Target sequence (UniProt B1L550): MRLPEELLERARDIHSEAPSHRIKLDRVGSFGLKVPVEFKGFLLLAEADVWVSLPEGRRGVDLSRQVEAIYELSNPPKDPFSLCREAAISLLEKLNYADSSGVSIRFDAPLQDGESLKYYGVEISSIASDEIINKIRVEILGMTACPCTAELIRAYKSSEIAATHTQRSLGILEVSTKAEHPDPDKLASIIERAMSSPLRTYTKRPDEGGLVIRSLSNARLAEDVVREMIHLFLEEFGHLPEDTHILAAVRSMESVHMHDIYAERSFSLDEIRKEISSH

Starting minibinder sequence (94 residues): GEIRVTVEIEKDGKRIRFLYRFTSPEELEKALKEIERIIRMKGADRVRIIVEASSEEEARRLADKLRELAERLGYDEIEVRREGNRFVVTAERE

Modelled complex:
Amino acid sequence: MRLPEELLERARDIHSEAPSHRIKLDRVGSFGLKVPVEFKGFLLLAEADVWVSLPEGRRGVDLSRQVEAIYELSNPPKDPFSLCREAAISLLEKLNYADSSGVSIRFDAPLQDGESLKYYGVEISSIASDEIINKIRVEILGMTACPCTAELIRAYKSSEIAATHTQRSLGILEVSTKAEHPDPDKLASIIERAMSSPLRTYTKRPDEGGLVIRSLSNARLAEDVVREMIHLFLEEFGHLPEDTHILAAVRSMESVHMHDIYAERSFSLDEIRKEISSH
Amino acid sequence: GEIRVTVEIEKDGKRIRFLYRFTSPEELEKALKEIERIIRMKGADRVRIIVEASSEEEARRLADKLRELAERLGYDEIEVRREGNRFVVTAERE
Repeated sequence: MRLPEELLERARDIHSEAPSHRIKLDRVGSFGLKVPVEFKGFLLLAEADVWVSLPEGRRGVDLSRQVEAIYELSNPPKDPFSLCREAAISLLEKLNYADSSGVSIRFDAPLQDGESLKYYGVEISSIASDEIINKIRVEILGMTACPCTAELIRAYKSSEIAATHTQRSLGILEVSTKAEHPDPDKLASIIERAMSSPLRTYTKRPDEGGLVIRSLSNARLAEDVVREMIHLFLEEFGHLPEDTHILAAVRSMESVHMHDIYAERSFSLDEIRKEISSH
Repeated sequence: GEIRVTVEIEKDGKRIRFLYRFTSPEELEKALKEIERIIRMKGADRVRIIVEASSEEEARRLADKLRELAERLGYDEIEVRREGNRFVVTAERE
């Protein structure tokens, strides 16, 4: 049932009124929207959140316009990074009382793995005001091999036996920058290269043996995985603005423990360069 | 080379600024398409784009592409000028 449009002339516009308590709000939005995106030829289902700031003198947000802003741009499906940035700008245009807007988009990104695919987690956001701040978080699993146990076993058998425990580890890179979002595949590659070896969707026994040997030859502490991620990140993305902020982390699901190990470092590009140059 | 592009868009006295940083020219065409879409969506009265590249010749070629983009978007007054080691493209319409 559709109500007559003439009623709009008789009804109060609740949203445009002043509120009883004149308090600005930082984020008023629509969360958990389903949006289609196109990524490297794949049509993916993504989840999005959209929001705007609300000034102290305005009672409510036109929530249907928020949803309209992102859905207009998502049909036909397109690149999620452009969608994210453009939707943030569109929100400010459509909701001109707002001082800032935000969009986040989450999806699982496909990555070629031999004749198969594997997936890694991506979450991006764009916050728009008189500038745009873009954030990306990439999460991908890899294999780590413990160097401490490897050394102990080598000492026990005079280096005739190469063995240690291996486990899945979740690597995390999160980047916040005023430039466009970094390529998620490059971030995922940095994480995998920092690990002892990548994980595969599928292997046959000769290939599996090679993967294990690779991981043993490249045994690394979780702390050193994080350090390697930072080193590789600086090689690839050192050109980003100096106030770009990065978080590098590993959560290792240690196969010999009932609990996980975690290592993390956050920094700005300016900060880490000064730290490295002082040594 | 590094390519730096700063875009400032103004409509009705409100301004928004966003940045691009590339290390390869392949990313350039994607960025130009995005810039064009944003300018069309915003309907800007004034656009100012600052371009810096590893060589003056590359920066000038990019600035020329941005001038052509502004012409396609229907801007009345377009100026390309050098400011030190970078180029500035300014486009205005009523």

The site combines a helical surface of the target with a neighbouring strand and loops. On the helix, the hydrophobic target residue I89 lies among the polar S82, R85, E86, S90 and E93, facing binder helix 1. Binder strand 2 makes backbone hydrogen bonds with target D130, I132 and E180, and extends toward the target loop bearing H239 and P241.

All structures here are computed, and every effect on binding is judged from a structure prediction model's assessment of the interface, with nothing measured. Each variant is built on and compared with the best design so far, called the reference.

The first variant carries I50T, in binder strand 3, where the isoleucine has no stable contact with the target. The substitution is predicted to be tolerated, and the starting design remains the reference. The threonine also stays off the target, which probably explains the neutral result, although a few contacts shift elsewhere.

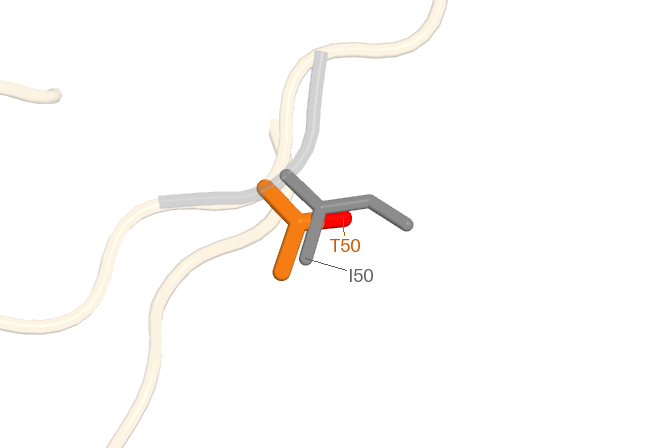
Binder substitution I50T, with the old side chain in gray and the new in orange; target residues, blue in close-ups, are too distant to appear here. Each close-up shows one of several predicted models, with close polar atoms joined by dashes; some don't hold up in repeat predictions, and the text doesn't count them.

R37Y and M41I are combined in binder helix 1. R37 forms a salt bridge with target E86 while lying near the like charge of target K78, and M41 rests against target E86, I89 and S90. The pair is predicted to be severely damaging and is dropped. The binder can no longer be placed reliably on the target. Loss of the salt bridge or a poor fit of the β-branched isoleucine could be responsible, but the two effects cannot be separated.

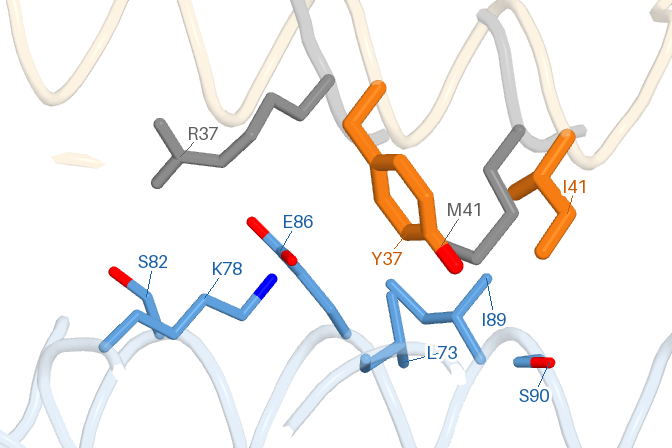
Binder substitutions M41I and R37Y, with target L73, K78, S82, E86, I89 and S90.

The next variant joins L19M and R21V in binder strand 2 with E27K in helix 1. L19 contacts target K178, R21 contacts target A179 and P241, and both hydrogen-bond through their backbones to target E180, which also has binder E27 close by. The prediction is strongly advantageous, and this variant becomes the reference.

M19 now lies against target A179, and V21 against target A179 and H239, with both backbone bonds intact. K27 only grazes target D183, and binder R4 gains a hydrogen bond to the backbone of target H239. The charge reversal plausibly relieves repulsion from target E180, while valine suits a strand and offers the target loops a compact nonpolar surface. No single substitution can be credited.

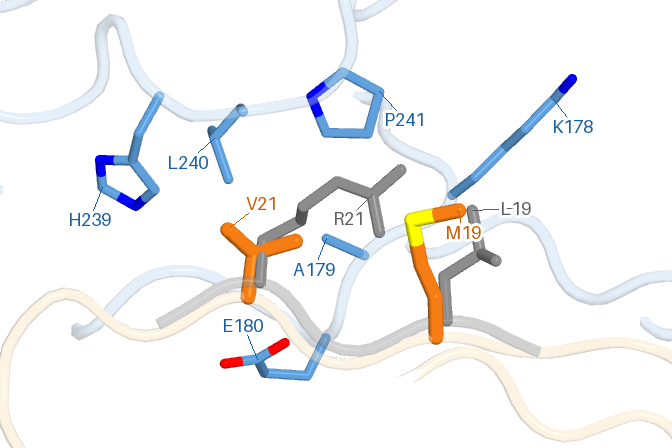
Binder substitutions R21V and L19M, with target K178, A179, E180, H239, L240 and P241.

K14R, in binder strand 2, is paired with A31Y, in helix 1. K14 donates a hydrogen bond to the backbone of target N96, whereas A31 has no lasting target contact. Together they are predicted to be highly damaging, so the reference stands. The modelled binding arrangement is too uncertain for its contacts to explain why.

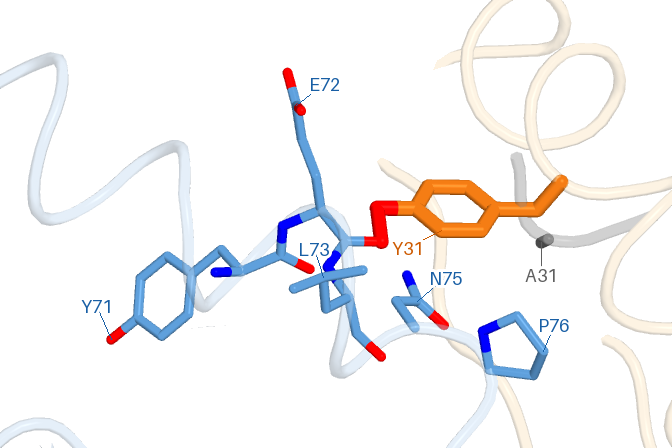
Binder substitution A31Y, with the old binder superimposed on the new pose and target Y71, E72, L73, N75 and P76 drawn.

Another variant makes A31I and K42F in binder helix 1, I50T in strand 3 and T90E in strand 5. Of the old residues only K42 engages the target consistently, through packing and a salt bridge with E93. This set is predicted to be advantageous, and all four substitutions pass into the reference.

F42 packs against target I89 and E93, I31 brushes target E180, and T50 and E90 remain outside the interface. Binder K14 adds hydrogen bonds to the backbones of target L92 and A98, and binder I16 reaches target L92. A reasonable inference is that the phenyl ring extends the hydrophobic cover over target I89 enough to offset the lost salt bridge, though K42F is not tested alone.

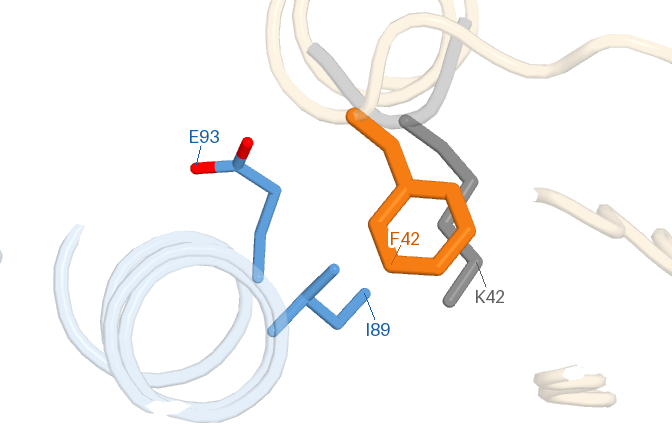
Binder substitution K42F, with target I89 and E93.

Binder substitutions K14R, I31Y and M41L are then made together. In the reference, K14 bonds to the backbones of target L92, N96 and A98, I31 lightly touches target E180, and M41 contacts target L73, I89 and S90. A severely damaging effect is predicted, and the variant is set aside. No dependable placement of the binder emerges, leaving the cause unresolved.

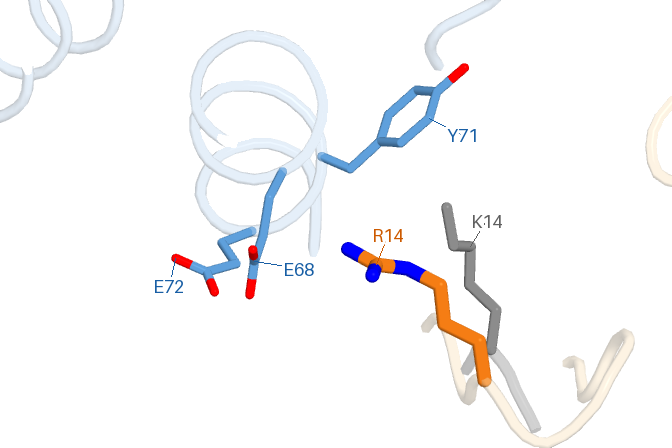
Binder substitution K14R, with the old binder superimposed on the new pose and target E68, Y71 and E72 drawn.

M41L alone replaces the binder methionine that lies against target L73, I89 and S90. It is predicted to be tolerated and is not adopted. L41 contacts target L73 and E86, while binder I16 moves from target L92 to I89 and binder F18 loses its contact with I89. Leucine is similar in size and hydrophobicity to methionine, so the packing appears to rearrange at little net cost.

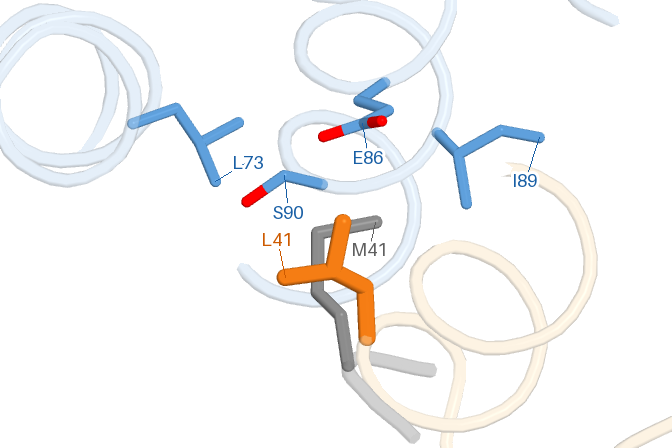
Binder substitution M41L, with target L73, E86, I89 and S90.

I31Y alone changes the binder helix 1 residue that just reaches target E180. The predicted effect is neutral, and the reference keeps I31. The tyrosine packs against target E180 and hydrogen-bonds to it, but these added contacts bring no evident benefit. Neither I31Y nor M41L individually reproduces the damage predicted when they are combined with K14R.

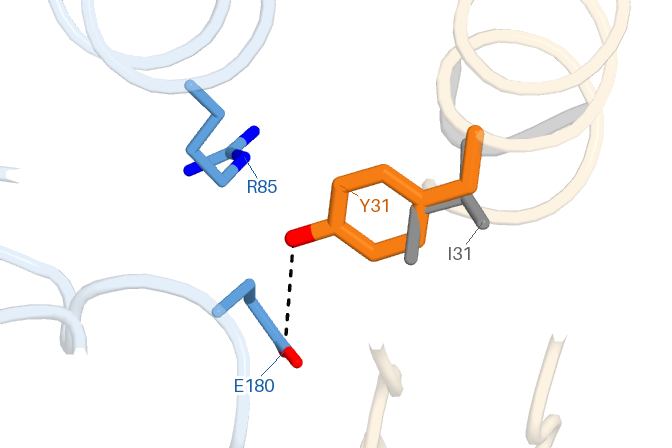
Binder substitution I31Y, with target R85 and E180.

In binder strand 2, F22H alters a residue in marginal contact with target E180 and H239. Histidine is predicted to be tolerated, leaving the reference unchanged. H22 keeps only a slight contact with target E180, which suggests that the phenyl ring contributes little directly to the interface.

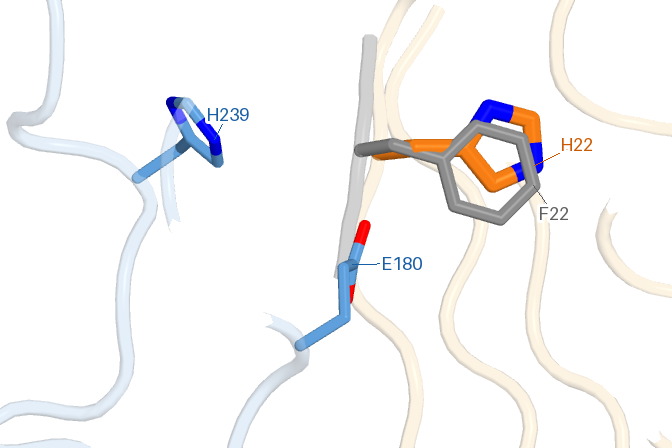
Binder substitution F22H, with target E180 and H239.

The next variant combines K14R, F22I and I31Y. Binder K14 hydrogen-bonds to the backbones of target L92, N96 and A98, while binder F22 skims target E180 and H239, and binder I31 skims E180. The combination is predicted to be advantageous and becomes the reference.

R14 retains the bonds to target N96 and A98 and packs against target L92. Y31 rests on target E180, I22 remains peripheral, and binder M19 gains contact with target P241. Arginine is well suited to donating hydrogen bonds to backbone carbonyls, yet both earlier variants containing R14 and Y31 are predicted to be severely damaging. Both retain F22, so the strand-favoring isoleucine may help the binder accommodate the pair, although the contacts do not show how.

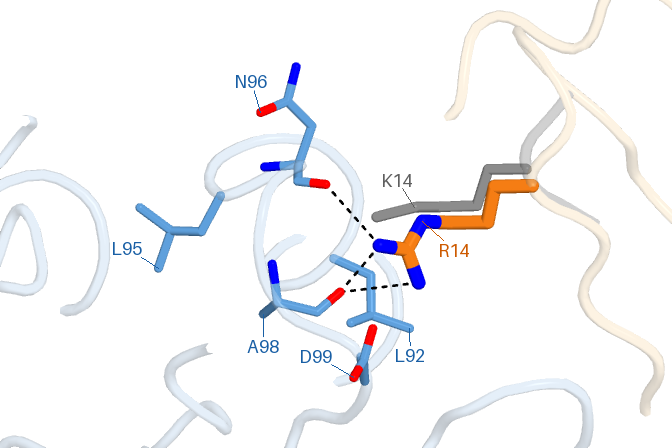
Binder substitution K14R, with target L92, L95, N96, A98 and D99.

R15Y changes a binder strand 2 residue that makes only glancing contact with target S129 and D130. The substitution is predicted to be damaging and is discarded. Y15 touches the same residues just as lightly, but binder R4, I16 and F18 lose contacts with target H239, L92 and I89, respectively. The arginine may supply useful positive charge near the acidic target D130, or help keep the strand seated.

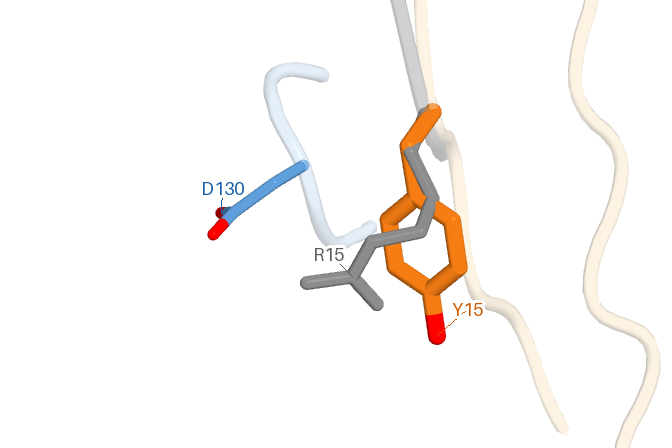
Binder substitution R15Y, with target D130.

M41L is made on the current reference, where binder M41 touches target L73, E86, I89 and S90. The prediction is essentially unchanged, and methionine stays. L41 reaches only target L73 and E86, and binder I16 again shifts onto target I89, perhaps compensating. This variant differs from the severely damaging K14R, I31Y and M41L variant only by F22I, which supports a role for binder position 22 in this background.

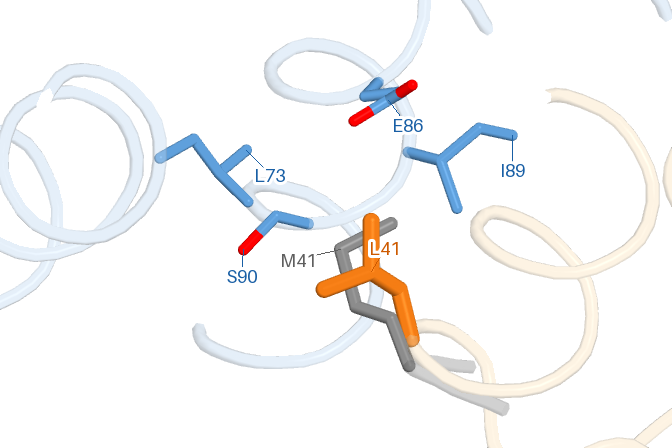
Binder substitution M41L, shown beside target L73, E86, I89 and S90.

V5I, in binder strand 1, is then combined with M41L. V5 has no persistent target contact, while M41 spans target L73, E86, I89 and S90. The pair is predicted to be tolerated and is not carried forward. I5 likewise makes no stable contact and L41 packs against target L73 and E86, consistent with two conservative hydrophobic replacements.

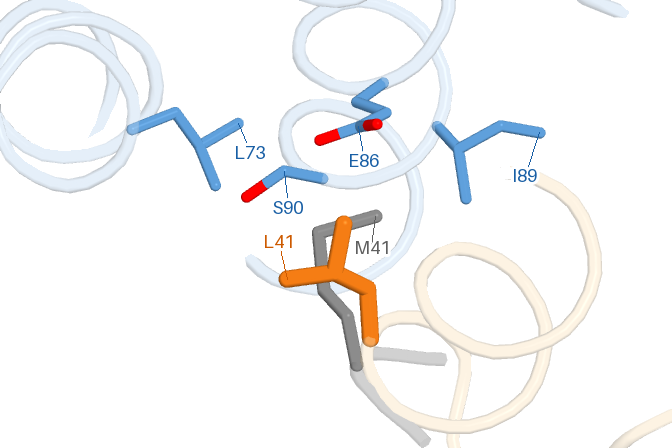
Binder substitution M41L, with neighbouring target residues L73, E86, I89 and S90.

K11R, in binder strand 1, accompanies M41L in a further variant. K11 forms a salt bridge with target E93, and M41 contacts target L73, E86, I89 and S90. No appreciable change is predicted, so the reference is retained. R11 preserves the salt bridge, suggesting that either positive side chain serves, and L41 again meets target L73 and E86.

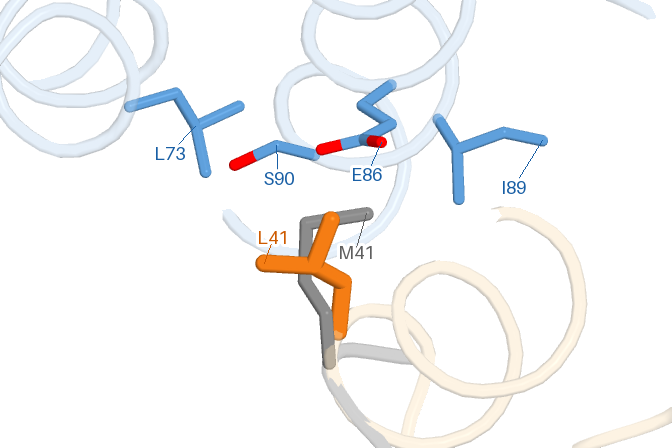
Binder substitution M41L, drawn with target L73, E86, I89 and S90.

The best design overall is the reference established by K14R, F22I and I31Y. Relative to the start, it carries K14R, L19M, R21V, F22I, E27K, A31Y, K42F, I50T and T90E. Together these are predicted to be strongly advantageous, and the interface is modelled with confidence.

Final binder sequence: GEIRVTVEIEKDGRRIRFMYVITSPEKLEKYLKEIERIIRMFGADRVRITVEASSEEEARRLADKLRELAERLGYDEIEVRREGNRFVVEAERE

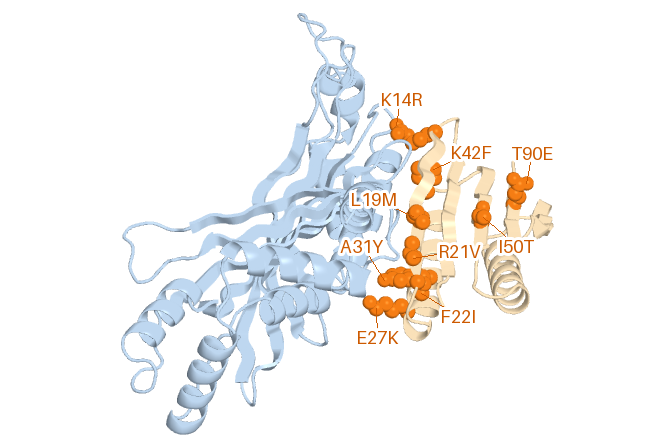
The final complex, with the target in pale blue, the binder in pale orange and the side chains that differ from the start as orange spheres.

Against this target, the predictions favor a binder strand that hydrogen-bonds through its backbone to target D130, I132 and E180, beside a hydrophobic cluster over target L73, I89, L92 and I132. Binder I16, F18, I38, M41 and F42 form that cluster, with leucine an acceptable alternative at 41 in the final background. Nonpolar side chains at binder positions 19 and 21 suit the target loops around A179, H239 and P241, and a long, basic hydrogen-bond donor at 14 suits the backbone of target N96 and A98.

Around this core, the favored designs keep complementary charges: binder K11 (or R11), K30, E34 and R37 pair with target E93, D79, R85 and E86, respectively. The predictions argue against tyrosine in place of binder R15, against R37Y with M41I and, less directly, against an acidic residue at binder position 27 near target E180. Binder R14 and Y31 are favored together only when I22 accompanies them. Because every predicted gain comes from several substitutions at once, these preferences are best applied as combinations.